# Design review: a nanobody against a helical face of TsaB

The target is TsaB from Bacillota, the dimerization subunit of the tRNA (adenosine(37)-N6)-threonylcarbamoyltransferase complex. Every structure and binding effect described here is predicted by computation, and none is measured in a laboratory.

Target sequence: MKILAVDSSAVAASAALTQDGKILGEFYSNTGLTHSQTLMPMIAGLLHSTRTPLAGVDLFAVSAGPGSFTGIRIGVASVKGLAMPGGRPCIGVSTLEAIAWNLAHLDGTVCAVMDARCHQVYNAVFRAAGGGLKRLCPDRAISIADLAEECKSYAGPLFLVGDGARLCYNSAGFQKLRPSLPPEILLYQRASGVAKAAEAAYTPGYTAGAAELMPVYLRPAQAQRALKNKKTEGKEYDCFRRRPRRIQTEGSHQKISGSQPSGVQGFRDV

Starting nanobody (VHH, 113 residues): DVQLQASGGGSVQAGGSLRLSCVASQNILSFFAMGWYRQVPGSQRERVALIVLDNIDYAGSVEGRFTISRDNAKNSIYLQMNNLKPEDSAVYYCRAQGEGAYWGQGTQVTVSS

In silico complex, binder last:
């Protein structure tokens, strides 16, 4: 099974083509350039250099969140476009799970974290054993201090991974736990991890079509816009405000059709 | 605020030809996919032809008879329909996938026996 996977959930963009767990090719770009115009040339180059026609792709996978509001939307939209020919199956995966697959070769607790500002992270925790990965909690936004307290209860050794990993590692709470950091080559989400997460989650006949593929947001778009706007104006966002009602319980494989129904609108900003 | 304007429909005898046009209100290179769908009353819209990256995809029922092309300078795509058959009669819709799904207004194609 050939999987074309995309990650644009943060500053970096990445695309990978895998076949039965083998990485046939992968691009990773962390230049700070915008994803909207660079991602499709990256994917075109990947298909060209691997001599894989678009019709030869069996599953399209994307980081559906958490992550940058704008970046997640661009990634989801690109996969929706790529999958339109032939109504090809799509799957959205947790960005945190995709990151955690970087460490599935280890034996221990993998604490995947992405910087959510204001001393918070987007987090999920996994048990890695025998080249497999077992999720221990749903994706969530959580303070670094509360996460460190929770991590006392997980069996060791403890590994941090993701763009919030160094922030957690240097925090007082996590220092007491003596977690390990992976080398930089394994620290961040990349499309090969998205492909792994997609392969693990794939159920024949129960994948989303392009129309049903949706971003998953753990914070409302309004709260994310406020954080962005405050930095643009050179002022710190008020980290003591609780976020508006959030959608972390809105589930997996969110519908792609239409507006967000609840007050959780984690779109467009970042 | 993306607008797609489809045109070029009409009536033709079986074996005839028509050319559809779709003009976008913005640069079509900003879209992840563009193409044509068609709908017969009482049925779902079906894919006819798509451009995704530099790849072109046709529905099996139109392959060899229809040709999709684009003109980036005019922000337009086209559908050349040759050897038309009565089963090609439908409303044809231009579609683009950007951040959202965008649809043009339909243009009627009618093919007489």
């Amino acid at each position: 099974m050939k999987i074309l996977a995309v990650d644009s959930s943060a500053v970096a963009a990445s695309a990978a083509l895998t076949q039965d767990g083998k990485i046939l090719g992968e691009f990773y770009s962390n230049t700070g350039l915008t994803h909207s115009q660079t991602l499709m040339p990256m994917i075109a180059g990947l298909l060209h250099s691997t001599r894989t026609p678009l019709a030869g792709v069996d599953l399209f996978a994307v980081s559906a969140g958490p992550g940058s509001f704008t970046g997640i939307r661009i990634g989801v939209a690109s996969v929706k476009g790529l999958a339109m020919p032939g109504g090809r199956p799509c799957i959205g995966v947790s960005t945190l799970e995709a990151i955690a697959w970087n460490l599935a070769h280890l034996d221990g607790t993998v604490c995947a974290v992405m910087d959510a500002r204001c001393h918070q992270v987007y987090n999920a925790v996994f048990r890695a054993a025998g080249g497999g990965l077992k999720r221990l909690c749903p994706d969530r936004a959580i303070s670094i201090a509360d996460l460190a307290e929770e991590c006392k209860s997980y069996a060791g050794p403890l590994f941090l991974v993701g763009d919030g990993a160094r922030l957690c590692y240097n925090s007082a709470g996590f220092q007491k736990l003596r977690p390990s950091l992976p080398p930089e080559i394994l620290l961040y989400q990349r499309a090969s991890g998205v492909a792994k997460a997609a392969e693990a989650a794939y159920t024949p006949g129960y994948t989303a079509g392009a129309a049903e593929l949706m971003p998953v947001y753990l914070r409302p778009a309004q709260a994310q816009r406020a954080l962005k706007n405050k930095k643009t104006e050179g002022k710190e966002y008020d980290c003591f405000r609780r976020r508006p009602r959030r959608i972390q319980t809105e589930g997996s494989h969110q519908k792609i059709s239409g507006s967000q129904p609840s007050g959780v609108q984690g779109f467009r900003d970042v | 605020d993306v607008q797609l304007q489809a045109s070029g429909g009409g009536s033709v005898q079986a074996g005839g030809s028509l050319r559809l046009s779709c003009v976008a209100s913005q640069n079509i290179l900003s879209f992840f996919a563009m193409g044509w769908y068609r709908q017969v009353p009482g049925s779902q819209r079906e894919r006819v032809a798509l451009i995704v990256l530099d790849n072109i995809d046709y529905a099996g029922s139109v392959e060899g008879r229809f040709t999709i092309s684009r003109d980036n300078a005019k922000n337009s795509i086209y559908l050349q329909m040759n050897n038309l058959k009565p089963e090609d009669s439908a409303v044809y819709y231009c579609r683009a996938q950007g951040e959202g799904a965008y649809w043009g207004q339909g243009t009627q194609v009618t093919v007489s026996s």

Numbering runs sequentially along each chain and follows no antibody scheme.

The starting design sits on a largely nonpolar surface of helices and adjoining loops. In CDR1, Phe32 rests on target Met40, Ala77 and Ser78. CDR2 spreads across target Met40, Ala44, Leu54, Leu82, Met84 and Pro85. In CDR3, Gln97 lies against target Lys80, Gly81 and Met84, while Glu99 forms a salt bridge with target Arg73.

## CDR2 and its surroundings

The first candidate combines Leu53Tyr and Asn55Trp. Binder Leu53 touches target Met40, Ala44 and Leu82, and binder Asn55 touches target Leu54. Predicted affinity decreases sharply, so the starting design remains the current lead. No reliable pose emerges. Two large rings may overcrowd CDR2, but their effects cannot be separated.

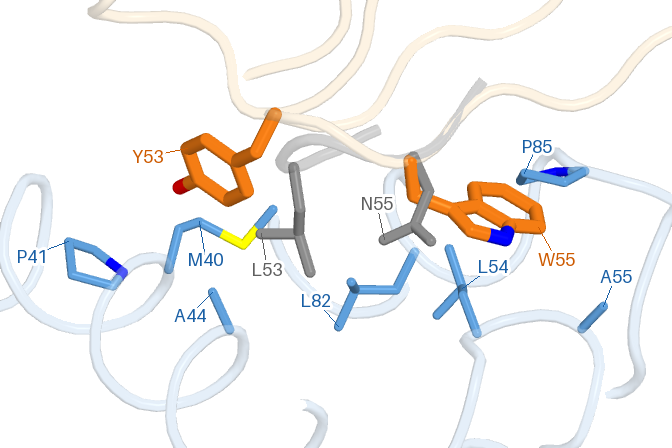
Leu53Tyr and Asn55Trp are overlaid on the earlier pose near target Met40, Ala44, Leu54 and Leu82, with old side chains gray, new ones orange and target residues blue. Only one of the repeated predictions is pictured each time, with dashes for its possible hydrogen bonds; the text counts only contacts that most of the models share.

Next come Ala33Gly in CDR1 and Leu50Ile in CDR2. The alanine lies against target Gly81 and Met84, and the leucine against target Met84 and Pro85. This candidate outperforms the start in silico and becomes the current lead, carrying both replacements forward. Binder Ile50 keeps the leucine's partners, while Gly33 only grazes target Met40. Binder Phe32 gains target Leu39 and Ile74, and binder Val52 gains target Gly81. In exchange, binder Tyr37 and Arg95 leave target Met84, and binder Leu53 leaves target Leu82. Removing a methyl group may let CDR1 settle closer, although either replacement could be responsible.

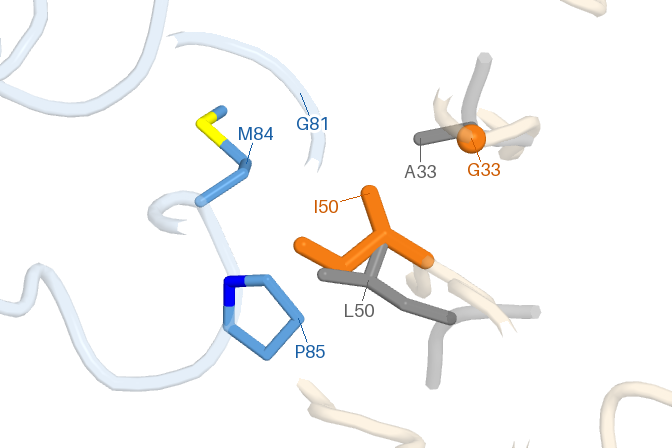
Ala33Gly and Leu50Ile are shown with target Gly81, Met84 and Pro85.

Val52Glu in CDR2 is paired with Glu99Gln in CDR3. The valine nestles among target Leu54, Gly81, Leu82 and Pro85, and the glutamate pairs with target Arg73 and touches Ile74. The candidate is predicted to bind far more weakly than the current lead, and its placement is uncertain. Burying a charge among nonpolar residues and removing a salt bridge are both plausible costs.

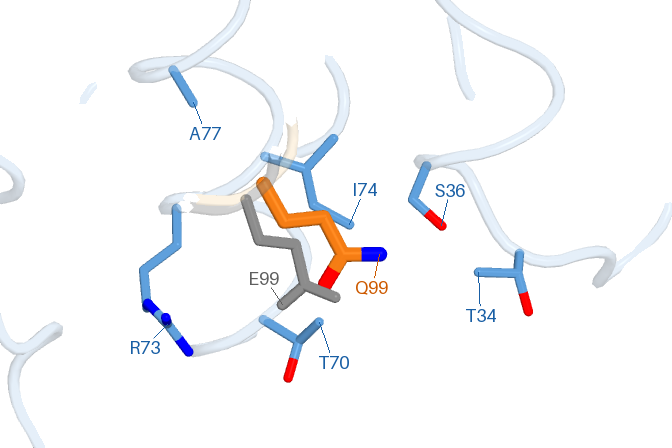
Glu99Gln is overlaid on the earlier pose beside target Thr70, Arg73 and Ile74.

## CDR1 against the helices

Another candidate joins Phe32His to Glu99Asn. The phenyl ring contacts target Leu39, Met40, Ile74, Ala77 and Ser78, while the glutamate holds target Arg73. Together the replacements are predicted to diminish binding greatly, and no dependable pose results. A smaller, more polar ring may suit this greasy patch poorly, but the lost charge could also matter.

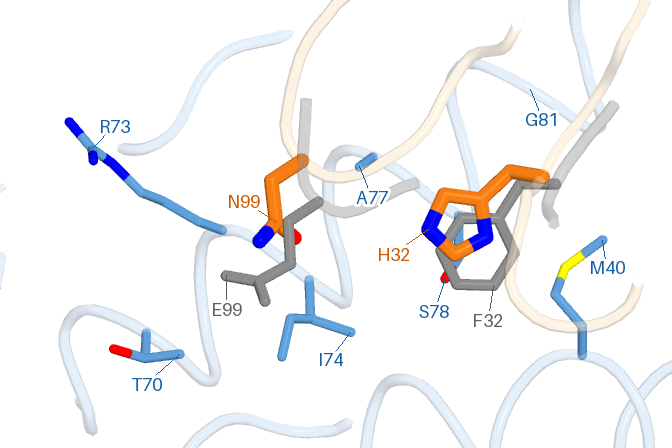
Phe32His and Glu99Asn appear with target Met40, Arg73, Ile74 and Ala77.

Phe32Ile alone exchanges that ring, which spans target Leu39 to Ile74, for a branched aliphatic group. Predicted affinity decreases steeply. Isoleucine keeps target Met40, Ala77 and Ser78 and adds Gly81, but misses Leu39 and Ile74. Hydrophobicity alone therefore seems insufficient, and the ring's reach and flat shape probably count.

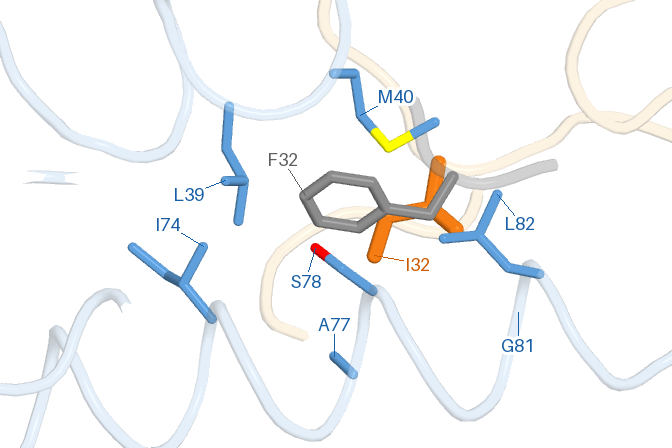
Phe32Ile is shown among target Leu39, Met40, Ile74, Ala77 and Ser78.

Phe31Asp and Phe32Thr replace adjacent rings, the first just brushing target Met40 and the second filling the patch beside it. This candidate underperforms the current lead by a wide margin in silico and cannot be placed with confidence. Losing the binder's Phe32 ring is a likely contributor, while the effect of the new charge is unresolved.

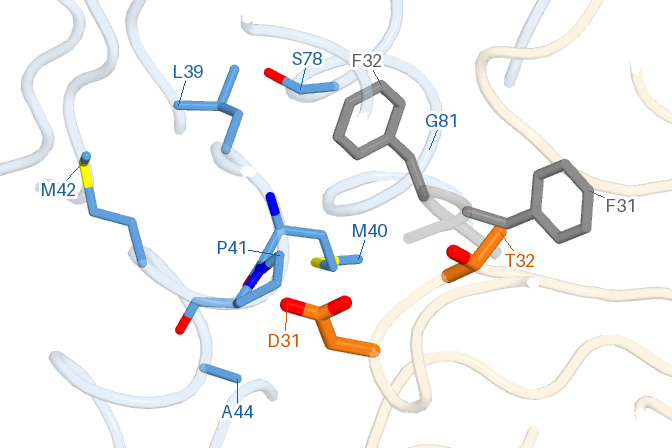
Phe31Asp and Phe32Thr are overlaid on the earlier pose near target Leu39, Met40 and Ser78.

Phe31Tyr with Phe32Thr alters the same two rings around target Met40. Binding is predicted to be much weaker. Binder Tyr31 still only skims target Met40, and Thr32 meets target Met40, Ser78, Gly81 and Leu82 but loses Leu39, Ile74 and Ala77. The resemblance to Phe32Ile suggests inadequate reach, though the threonine is not tested alone.

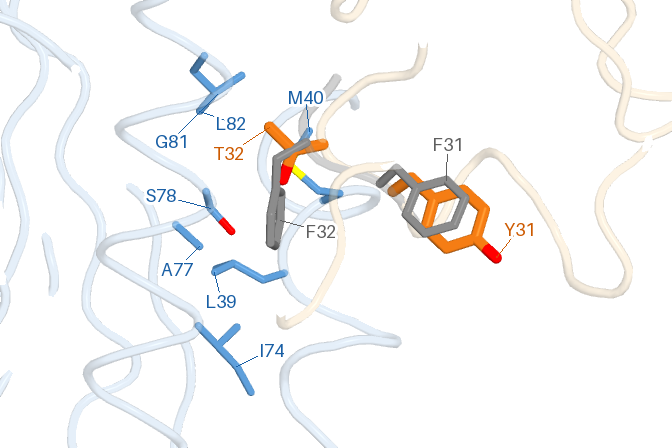
Phe31Tyr and Phe32Thr appear with target Met40, Ile74, Ser78 and Leu82.

## The CDR2 and CDR3 flanks

Leu53Phe enlarges a CDR2 side chain that touches target Met40 and Leu54 in the current lead. Predicted affinity decreases greatly, with no trustworthy pose. Since phenylalanine is also nonpolar, the likely problem is fitting a rigid ring into space suited to leucine.

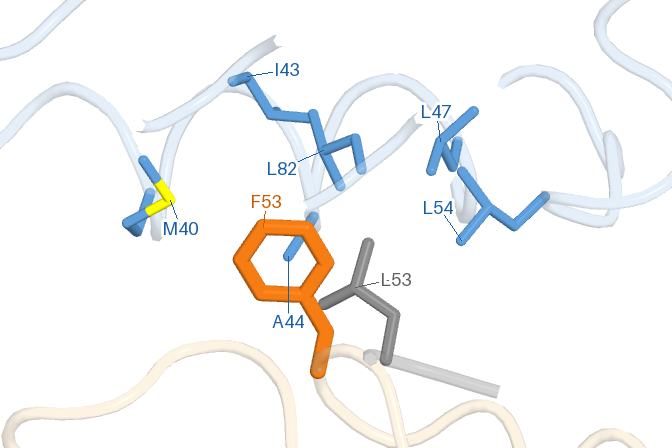
Leu53Phe is shown with target Met40, Ala44, Leu54 and Leu82.

In CDR3, Gln97Thr shortens a residue that now makes only glancing contact with target Ala77 and Gly81. The candidate underperforms in silico. Threonine grazes target Ala77 alone, and binder Phe32 loses target Leu39. The cost may be indirect, but these small changes do not clearly explain it.

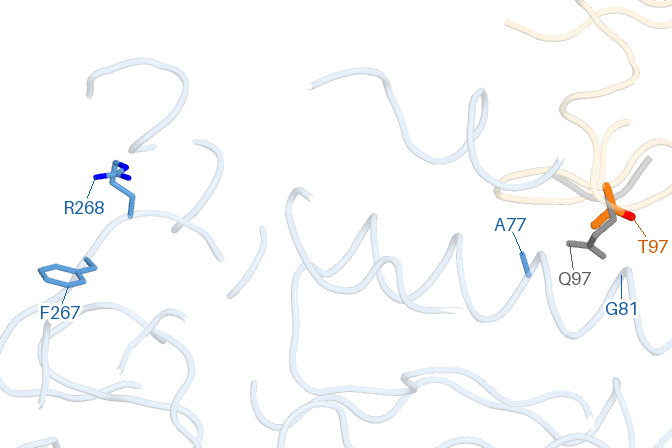
Gln97Thr appears with target Ala77, Gly81, Phe267 and Arg268.

Glu99Arg reverses the charge of the binder residue that pairs with target Arg73 and leans on Ile74. It is predicted to diminish binding severely. No convincing pose is found, plausibly because an attraction becomes a repulsion between two bulky arginines.

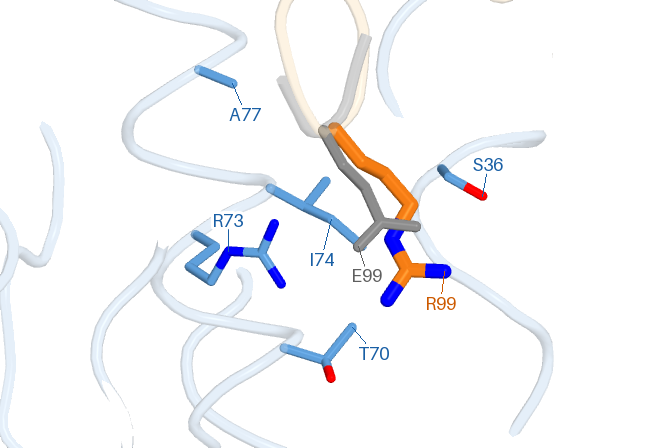
Glu99Arg is overlaid on the earlier pose near target Thr70, Arg73 and Ile74.

Leu53Phe is then combined with Gly98Pro. The leucine sits on target Met40 and Leu54, and the CDR3 glycine lightly touches target Ala77. The pair is predicted to bind far more weakly, with its position unresolved. Leu53Phe already behaves this way alone, so little can be learned about the proline.

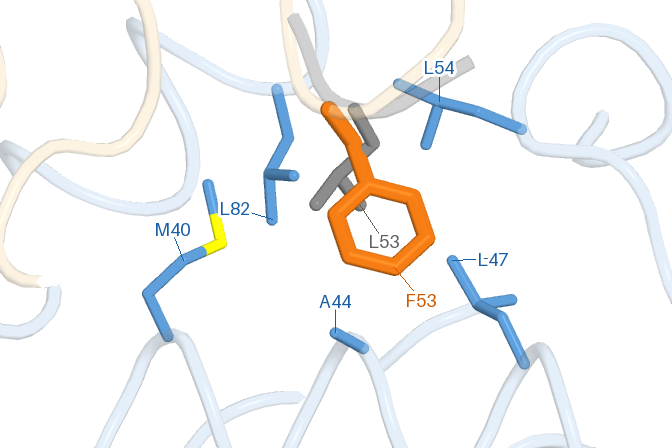
Leu53Phe is overlaid on the earlier pose among target Met40, Ala44, Leu54 and Leu82.

Asn55Gln adds one methylene to a CDR2 amide that rests on target Leu54 and Pro85. Predicted affinity increases greatly, and this candidate becomes the current lead, with Gln55 joining Gly33 and Ile50. The glutamine lies against target Pro53 and Leu54 and hydrogen-bonds to the Leu54 backbone. The pose shifts: binder framework residue Arg47 now touches target Pro85 and hydrogen-bonds to its backbone, and binder Leu53 trades target Leu54 for Leu82. Binder Asp54 gives up its own hydrogen bond to the target Leu54 backbone, and binder Phe32 loses target Leu39. The longer amide probably reaches the backbone from a position that also lets the framework engage.

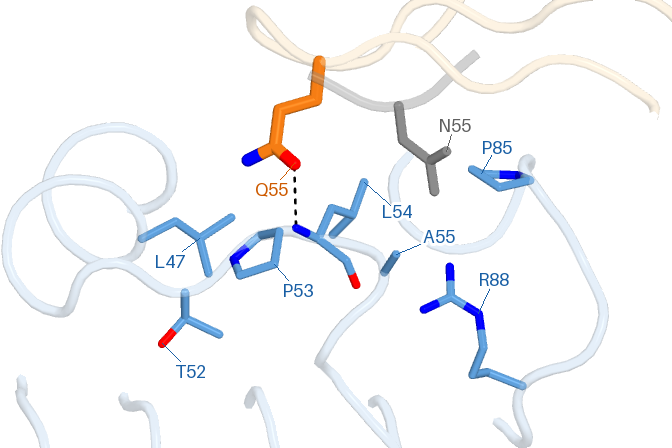
Asn55Gln is shown with target Pro53, Leu54, Ala55 and Pro85.

Glu99Tyr replaces a glutamate that, in the shifted pose, only skims target Thr70, Arg73, Ile74 and Ala77. This candidate heavily underperforms the current lead in silico. Tyrosine settles against target Arg73 and Ile74, but the pose moves and binder Arg47 loses its hydrogen bond to target Pro85. That loss, or the removal of a negative charge near target Arg73, may outweigh the added packing.

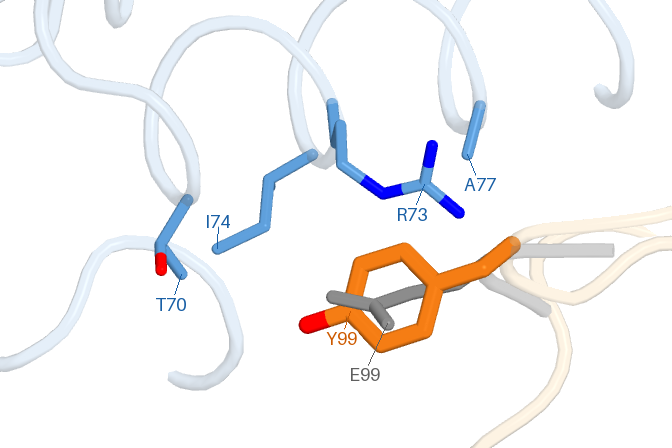
Glu99Tyr appears with target Thr70, Arg73, Ile74 and Ala77.

Phe32Leu in CDR1 comes together with Leu53Lys in CDR2. The phenylalanine covers target Met40, Ile74, Ala77 and Ser78, and binder Leu53 rests on target Met40, Ala44 and Leu82. The candidate is predicted to bind much more weakly than the current lead, and where it sits is unclear. The smaller side chain may underfill the ring's patch, and lysine brings a charge to a nonpolar surface, but neither effect is isolated.

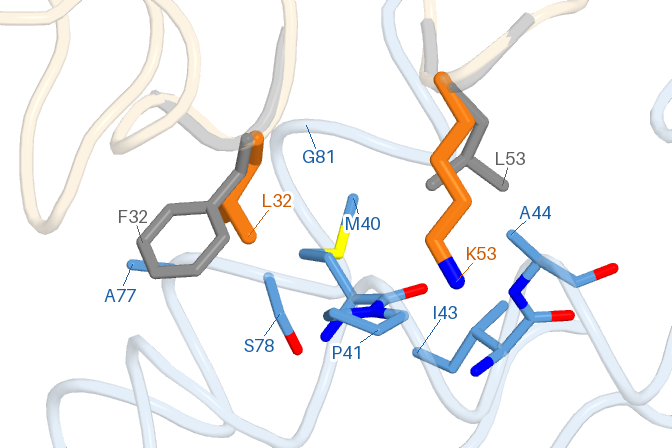
Phe32Leu and Leu53Lys are overlaid on the earlier pose near target Met40, Ala44, Ala77 and Ser78.

Gly98Met adds a side chain where the binder scarcely meets target Ala77. Predicted affinity decreases, and the current lead stands. Methionine reaches target Ser36 as the pose shifts. Binder Gln55 gains contact with target Ala55 and Pro85, but its hydrogen bond to target Leu54 passes back to binder Asp54, and binder Arg47 leaves target Pro85. Bulk in CDR3 may thus disturb the opposite flank.

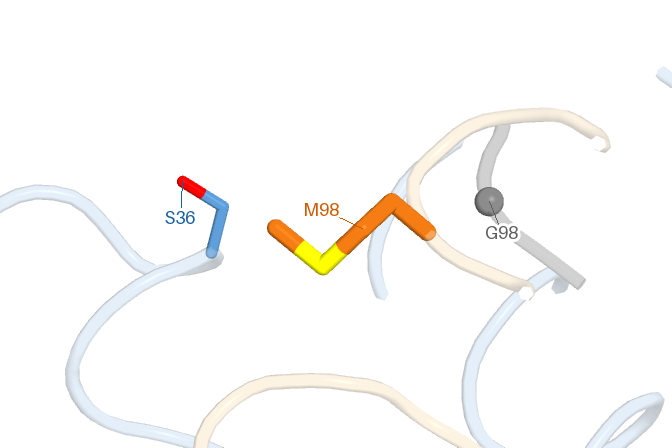
Gly98Met is shown beside target Ser36.

## The whole interface

The best design overall carries Ala33Gly, Leu50Ile and Asn55Gln. It is predicted to bind far more tightly than the start, and its interface is modelled with confidence.

Its sequence: DVQLQASGGGSVQAGGSLRLSCVASQNILSFFGMGWYRQVPGSQRERVAIIVLDQIDYAGSVEGRFTISRDNAKNSIYLQMNNLKPEDSAVYYCRAQGEGAYWGQGTQVTVSS

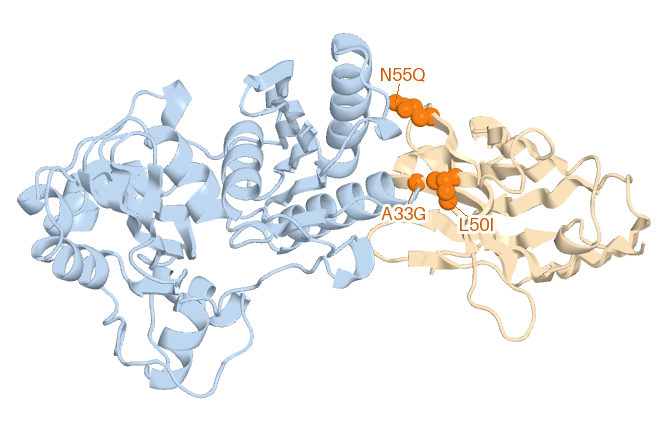
The whole final complex is shown with the target pale blue, the binder pale orange and the side chains that differ from the start as orange spheres.

The predictions favor a closely fitted nonpolar core. Binder Phe32 covers target Met40, Ile74, Ala77 and Ser78, and no tested substitute matches its large hydrophobic ring. In CDR2, aliphatic Ile50, Val52 and Leu53 cover the surface from target Met84 and Pro85 across to Met40 and Ala44. Binder Gly33 and Ile50 are supported only as a pair.

At the rim, the predictions favor hydrogen bonds to the target's backbone, from binder Gln55 to target Leu54 and from binder Arg47 to target Pro85. In CDR3 they favor keeping Gln97, Gly98 and Glu99, even though the glutamate's salt bridge is absent from the final pose. They disfavor a smaller side chain at binder position 32, a ring at 53, a positive charge at 99, and CDR3 bulk that gains a local contact at the expense of the rim's hydrogen bonds. Charges at binder positions 52 and 53 also look unfavorable, although that evidence comes only from paired replacements.